Design review: a helical minibinder for a Burkholderia hemerythrin-like domain

The target is a hemerythrin-like domain-containing protein from Burkholderia, and the chain used here may be one domain of it. Hemerythrin-like domains are typically helical bundles that hold a metal centre.

Target sequence: MAETIFDALRESHEIQRSLMRRLLRSQPGEARSALFEQLRIELGAHEAAEERFLYVPMLMDDRGLHPSRDALADHHRLDEIVDELRGRDSGSRGWLATLRKLSAELHDHLKEEEKIFFQISGKILRASDKTALAKHYRNDYLRMHATLAEA

The site lies mostly on target helices and mixes two kinds of surface. V56, L59, M60, L65 and L72 offer greasy contact. Around them sit charges: acidic E47, E51, D62 and D79, and basic R52, R69 and R143. The binder is a 67-residue minibinder that meets this site with its first two helices and the loop between them.

Starting binder sequence: MEELVRELREKVKKFVKRVMRRGMPREIRELAFLLGRAIAKYYGPSPELIEEVDEIVEEIIEEELRR

Modelled complex:
């Protein structure tokens, strides 16, 4: 069975969950900063490739329009929290509380996406679309991962 | 940039026409800007690029609404 875009997206979701869990357990210092950087890059690359190759197609379908709007709004909220955390030292007062907010928002987003959005889009997309989009997603994810790592 | 502009004009124009046919004129601007920004992320995560994309999307919206 060929890989679908949902398989590729779920793989990234598990990476995000693992990084967030490790980050929440980390002590202030270089290790925490490195884990946050890894999470920032993973989430950013995931979001960019997902938006391009899943959300954009779904916005173009009547059934996908409102779920895609909601998902894009979730990504915007997550980006805002990431930017706030990136602008502050990871040992500063309140940083961990803001990280916990990011964690809650991220887990809610991933759960709702896996439970609802992927089911809606899975009914909309043809099987050949799902496998073709997986390849496009992975290529763009890798490109964006490298781009964000240099930023 | 030429590739981004071409994709924006193709997809955003098609999108605006579709939303208009569905009778959702109040949501056209919000949704079109979200679509344009999603497309633009592929080309780079630059605030300056996003502003340029928003201007292009605005132009497309105005063109389609005049028709």

In the starting model, binder helix 1 placed F15 on the target's L59, M60 and L65, while E7 paired with R52 and both R18 and R22 paired with D62. On helix 2, L31, L34 and L35 covered greasy ground, E30 paired with R69, K41 faced E47, E51 and D79, and Y42 lay against R52, F53, D140 and R143. Nothing here was tested at the bench: the structures are computed, and every effect on binding is a model's prediction. Each candidate below was built from the reference, meaning the best design so far, and replaced it only if it was predicted to be better.

The first candidate was E7D+E27F, at two helix 1 and helix 2 positions of the binder. It came out behind in the prediction, so the starting design stayed the reference. E7 had held a salt bridge with the target's R52, and E27 had only grazed L65 and H66. The model could not place the variant with confidence, so the contacts don't explain the result. Aspartate keeps the charge of glutamate on a shorter side chain, which may have made R52 harder to reach.

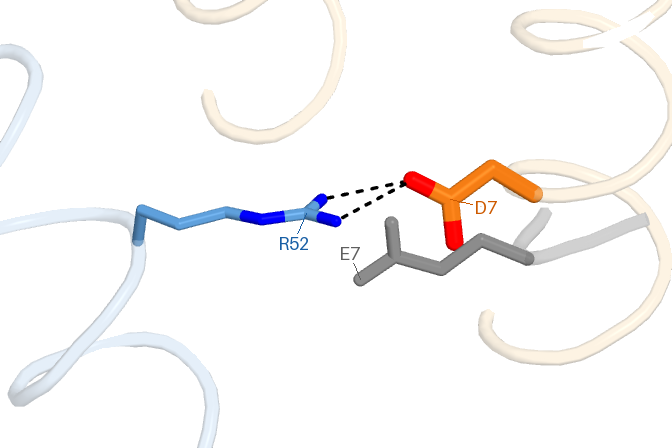
E7D on the binder, near the target's R52, with the old side chain in gray, the new one in orange and the target's residues in blue. Only one of the repeated predictions is pictured each time, with dashes for its possible hydrogen bonds; some don't hold up in repeat predictions, and the text doesn't count them.

Next came F15L+K41R+Y42F. This candidate was expected to be a stronger binder than the reference and took its place. L15 kept only M60 of the three residues F15 had touched. R41 held the salt bridges to the target's E47, E51 and D79 and also lay against E47. F42 lost side-chain contact with R143, but the binder's backbone at 42 kept its hydrogen bond there. Retaining a positive charge opposite three acids probably suited the site, though the three swaps can't be separated.

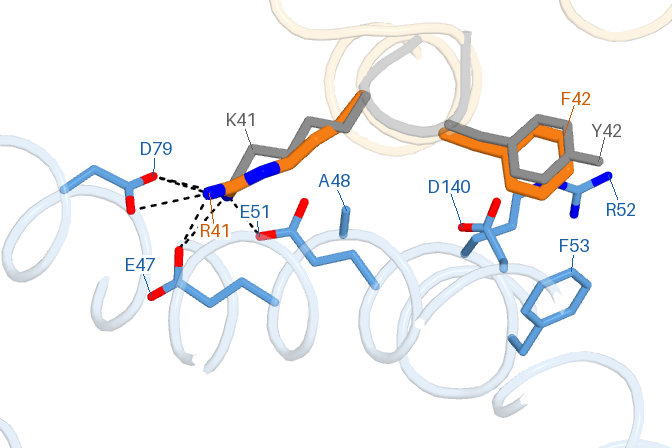
K41R and Y42F on the binder, with the target's E47, A48, E51, R52, F53, D79 and D140.

L15T+A38H was tried on that new reference. The modelled interface deteriorated badly, and the reference stayed. L15 had rested on the target's M60, and A38 had lightly touched E51, V56 and L72 from helix 2. No trustworthy placement came back for the pair. Threonine is more polar than leucine and histidine much bulkier than alanine, so either could plausibly have disturbed close greasy packing.

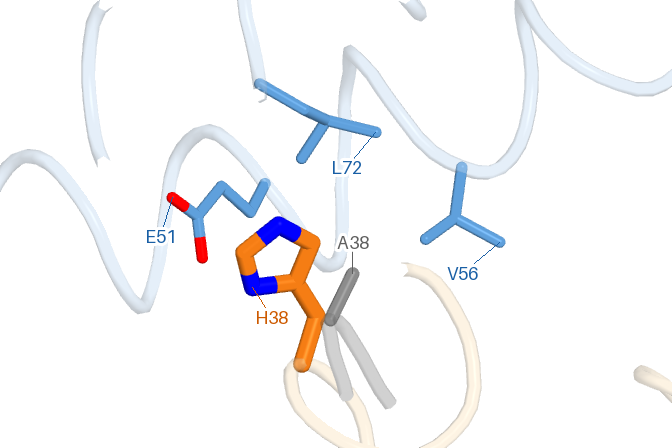
A38H on binder helix 2, with the target's E51, V56 and L72.

R18M+L31I changed one residue on each of the binder's first two helices. The candidate came out ahead in the prediction and became the reference. R18 had paired with D62, bonded to the backbone of L59 and touched M60. M18 gave up the polar links and lay on M60 and L65 instead. I31 exchanged R69 for L59 while keeping L65, and the unchanged R22 gained contact with L65. The likely reason is that greasy side chains suited this stretch better than the lost charge pairing did, but the pair was scored together.

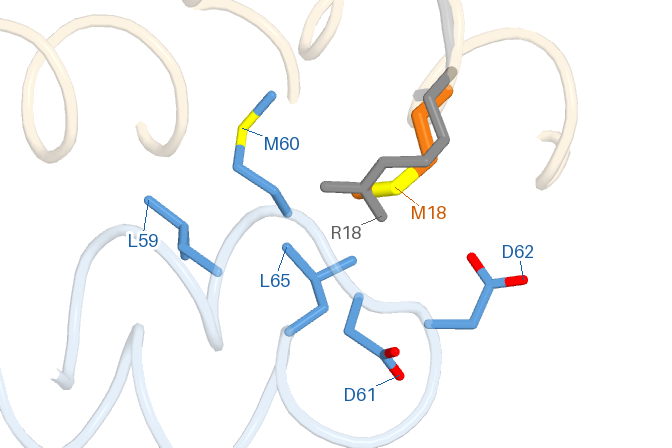
R18M on binder helix 1, with the target's L59, M60, D61, D62 and L65.

K11V+F42Y followed. By the model it was far less likely to bind, and it was not kept. K11 had lain along the target's V56, with its charge close to that of R52; V11 touched M60 instead. Y42 lost F53 and the side-chain contact with R143 but kept the backbone hydrogen bond, and K14 let go of M60. Valine's shorter side chain may simply have covered less of the target, although this candidate alone can't say which swap did the harm.

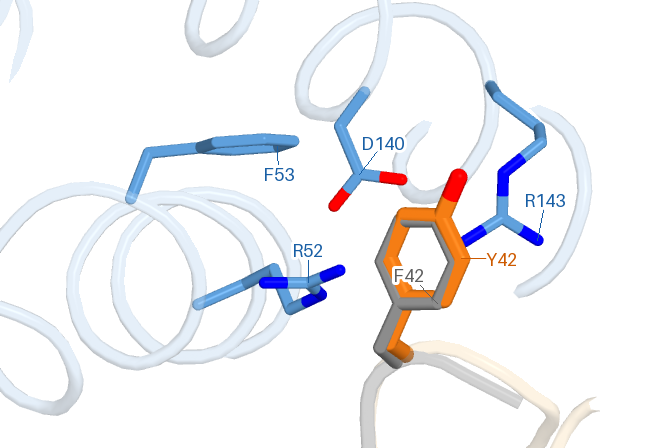
F42Y on binder helix 2, with the target's R52, F53, D140 and R143.

With I31N+R41E, both swaps fell on helix 2. The candidate was expected to be a much weaker binder, and the reference held. I31 had sat on the target's L59 and L65, and R41 had bridged E47, E51 and D79. The variant had no reliable pose to read. Still, E41 would put a negative charge among three acids, and N31 a polar group on greasy ground, so both changes ran against the local chemistry.

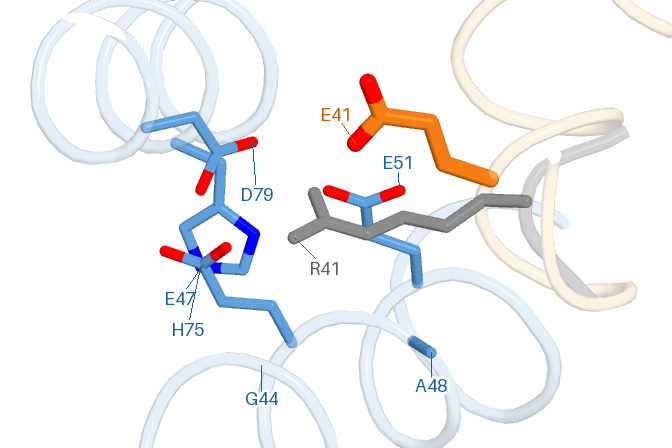
R41E, laid onto the earlier design's pose, with the target's G44, E47, A48, E51, H75 and D79.

R41F tested that same position by itself. The modelled interface again deteriorated by a large margin, and R41 was retained. Here the loss belongs to one swap. The model gave no dependable placement for F41, but an uncharged ring can't replace the salt bridges to the target's E47, E51 and D79, which is the probable reason.

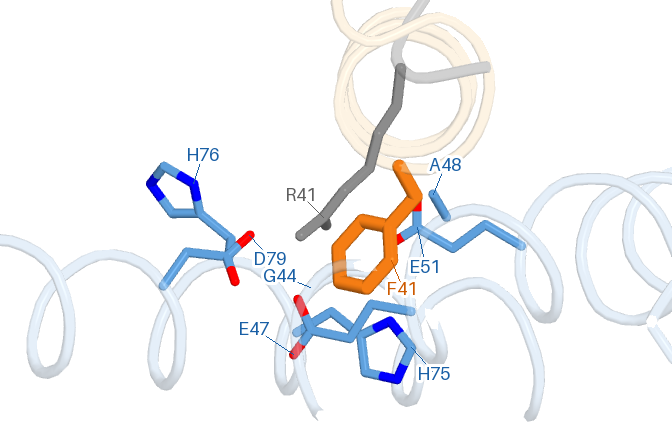
R41F, laid onto the earlier design's pose, with the target's G44, E47, A48, E51, H75, H76 and D79.

F42Y was then scored alone. It came out ahead in the prediction, and the reference now carried Y42. Y42 kept R52, F53 and D140 and the backbone hydrogen bond to R143, losing only side-chain contact with R143, while K11 gained M60. The contacts hardly account for the improvement. The result does suggest that K11V, not F42Y, was the damaging half of the earlier pair.

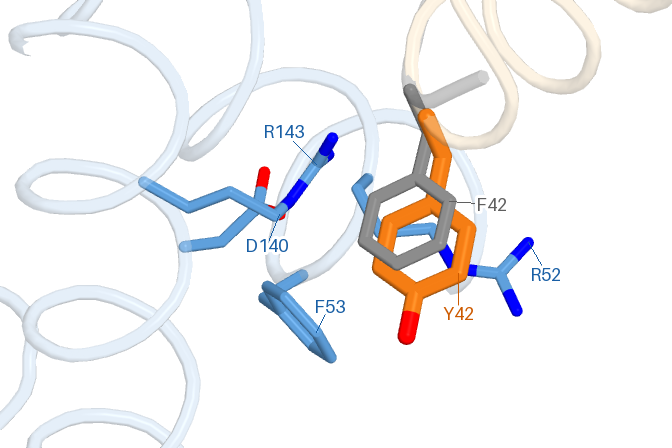
F42Y as a single swap, with the target's R52, F53, D140 and R143.

E7A+L35V shortened one side chain on each helix. The candidate was far less likely to bind, by the model, and was dropped. A7 had no steady partner where E7 had paired with the target's R52. V35 only brushed L59 and L72, where L35 had filled in against V56, L59 and M60. K11 also lost V56, though L34 gained H76. Lost greasy contact at 35 and a lost charge pair at 7 are both plausible causes.

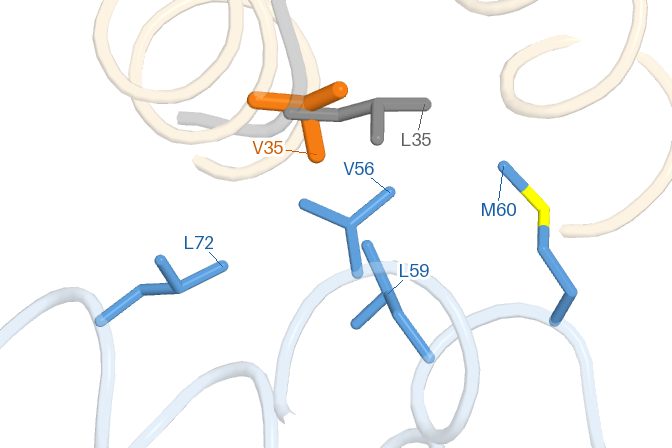
L35V on binder helix 2, with the target's V56, L59, M60 and L72.

K11L+E30W+R41N came next. It fell far behind the reference in the prediction, which was left unchanged. L11 kept M60 but lost V56. W30 lay on R69 and A73 in place of E30's salt bridge with R69. N41 made a hydrogen bond to the target's E51 but lost the bridges to all three acids. Replacing charge with a neutral group at 41 fits the poor result, though the other two swaps may have contributed.

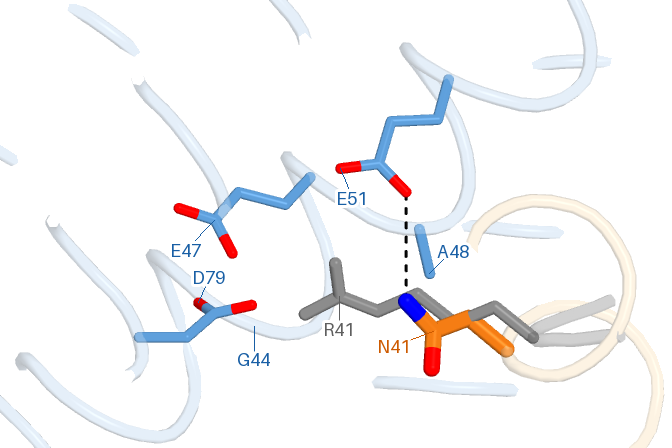
R41N on binder helix 2, with the target's G44, E47, A48, E51 and D79.

E7R+L15I+E27S+L35V spread four swaps over the two helices. The prediction was far worse, and the reference survived. E7 had paired with the target's R52, L15 had touched L59 and M60, L35 had covered V56, L59 and M60, and E27 had only skimmed R69. No pose was firm enough to compare. R7 would set like charge against R52, a likely handicap, but the four can't be told apart.

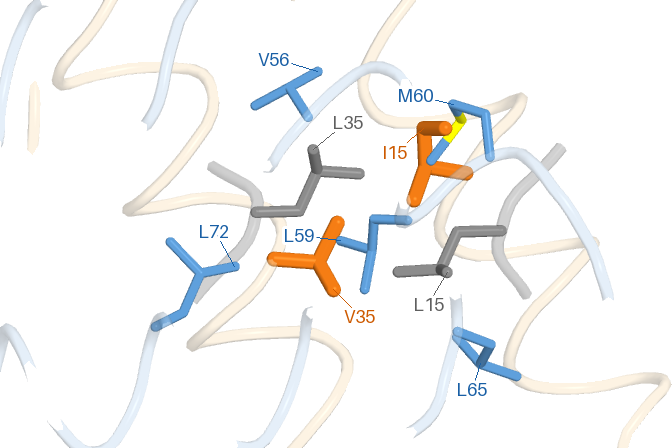
L15I and L35V, laid onto the earlier design's pose, with the target's V56, L59, M60, L65 and L72.

K14M+R22T+R37M+Y43F was another set of four. It was expected to be a much weaker binder and was set aside. M14 stayed on M60, and position 43 had no steady target contact before or after. T22 barely reached the target's D62 and L65, where R22 had bonded to the backbone of D62 and lain on L65. R37's light touch on H76 disappeared, as did E7's bridge to R52 and Y42's contact with D140. Threonine's short side chain probably explains the loss at 22, but not necessarily the whole drop.

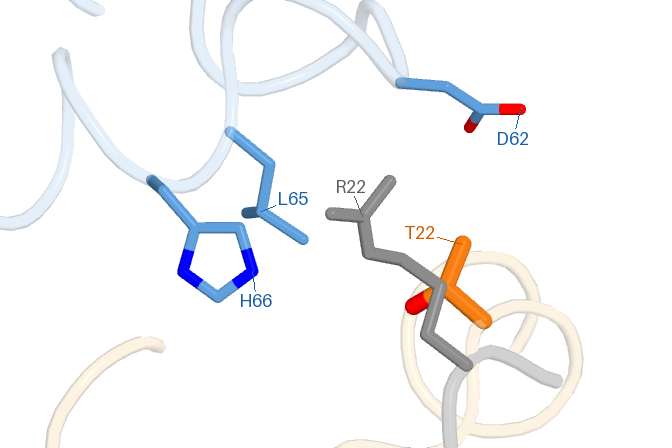
R22T on binder helix 1, with the target's D62, L65 and H66.

R9E+V19L+Y42F+D54K reached as far as helix 3. The modelled interface improved, and this candidate became the reference. Positions 9 and 54 had no steady target contact in either version. L19 stayed on L65, and F42 exchanged F53 for side-chain contact with R143, keeping its backbone hydrogen bond. The clearest change was at an untouched residue: R37 now bonded to the target's H76 and paired with D79. That added charge pairing may have helped, but no single swap can be credited.

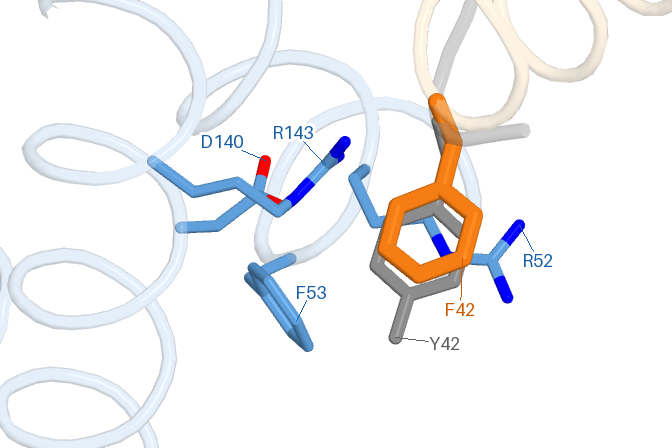
Y42F on binder helix 2, with the target's R52, F53, D140 and R143.

K11R+R37G was built on that design. It came out far behind in the prediction, and K11 and R37 stayed. R11 kept V56 but lost M60. G37 had no steady contact, so the links to the target's H76 and D79 were gone. L15 also lost L59, and L35 lost M60. Glycine has no side chain to replace arginine's charge, which probably hurt, though K11R could share the blame.

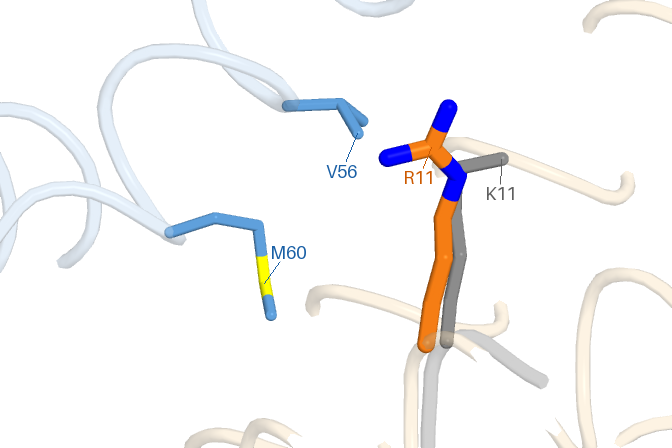
K11R on binder helix 1, with the target's V56 and M60.

E7R+A38V+F42L was the next candidate. By the model it was far less likely to bind, and nothing was carried forward. E7 had paired with the target's R52, A38 had sat against E51, and F42 had lain on R52, D140 and R143. The variant's placement was too uncertain to interpret. As before, R7 would bring like charge towards R52, a probable but unproven cause.

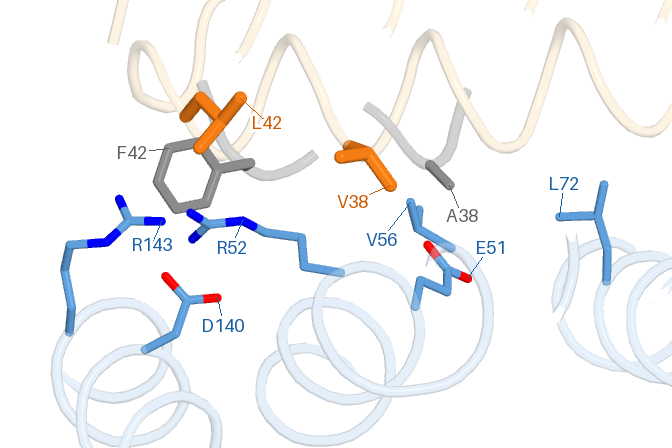
A38V and F42L on binder helix 2, with the target's E51, R52, V56, L72, D140 and R143.

E7D+R22L+R41K+F42R changed four contact positions. It was expected to be a stronger binder and replaced the reference. D7 lost the bridge to the target's R52, and L22 only grazed D62 and L65, where R22 had paired with D62. K41 kept its bridges to E47, E51 and D79. R42 lay on R52 despite their like charges, and the backbone bond to R143 remained. M18 gained D61 and D62, while I31 lost L65. With so many polar links gone, the contacts don't clearly explain the gain; the positive charge kept at 41 at least fits it.

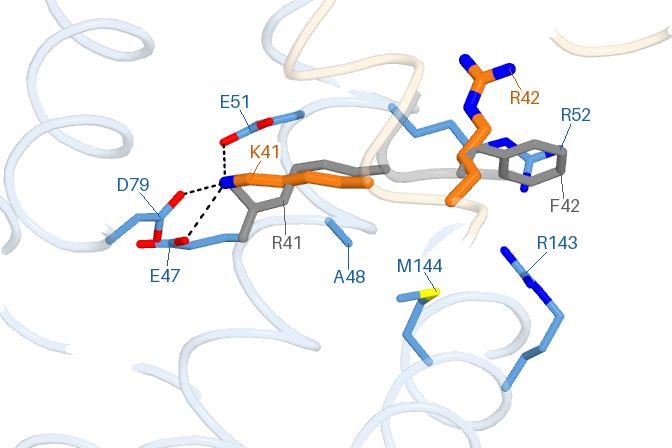
R41K and F42R on binder helix 2, with the target's E47, A48, E51, R52, D79, R143 and M144.

That candidate was the best overall, and it was predicted to be far better than the starting design.

Final binder sequence: MEELVRDLEEKVKKLVKMLMRLGMPREIREIAFLLGRAIAKRYGPSPELIEEVKEIVEEIIEEELRR

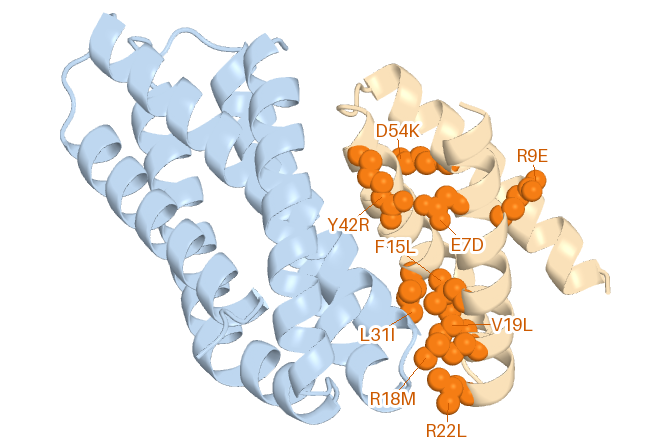
The whole final complex, with the target in pale blue, the binder in pale orange and the side chains that differ from the start as orange spheres.

For this target, the predictions favor a binder with a greasy centre and well-placed positive charge. The firmest lesson is at 41: lysine and arginine both appeared in favored designs facing the target's E47, E51 and D79, while phenylalanine alone was predicted to be far worse. Glutamate and asparagine also fared badly, in company. R37 is worth keeping for H76 and D79, since methionine and glycine there both came in much weaker candidates, though never alone.

The centre, around V56, L59, M60 and L65, seems to want medium-sized greasy side chains: L15, M18, L19, I31 and L35. Threonine or isoleucine at 15, asparagine at 31 and valine at 35 all appeared in poor candidates, always beside other swaps. A38 is best left small, as histidine and valine both came with large predicted losses. K11 looks worth keeping for its reach along V56 and M60; valine, leucine and arginine there all accompanied large drops, with the case against valine the strongest.

Other positions call for less certainty. At 42, tyrosine, phenylalanine and arginine all appeared in favored designs, and leucine only in a poor one; the backbone bond to R143 persisted wherever the pose was clear. At 7, the bridge to R52 was not essential, since the final design lacks it, but arginine is best avoided there. At 22, leucine was accepted in the final combination, while threonine came with a large loss. E30 still pairs with R69, and its one replacement, tryptophan, appeared in a poor candidate. Above all, the predictions warn against putting negative or uncharged side chains opposite the acidic patch, or polar ones in the greasy centre.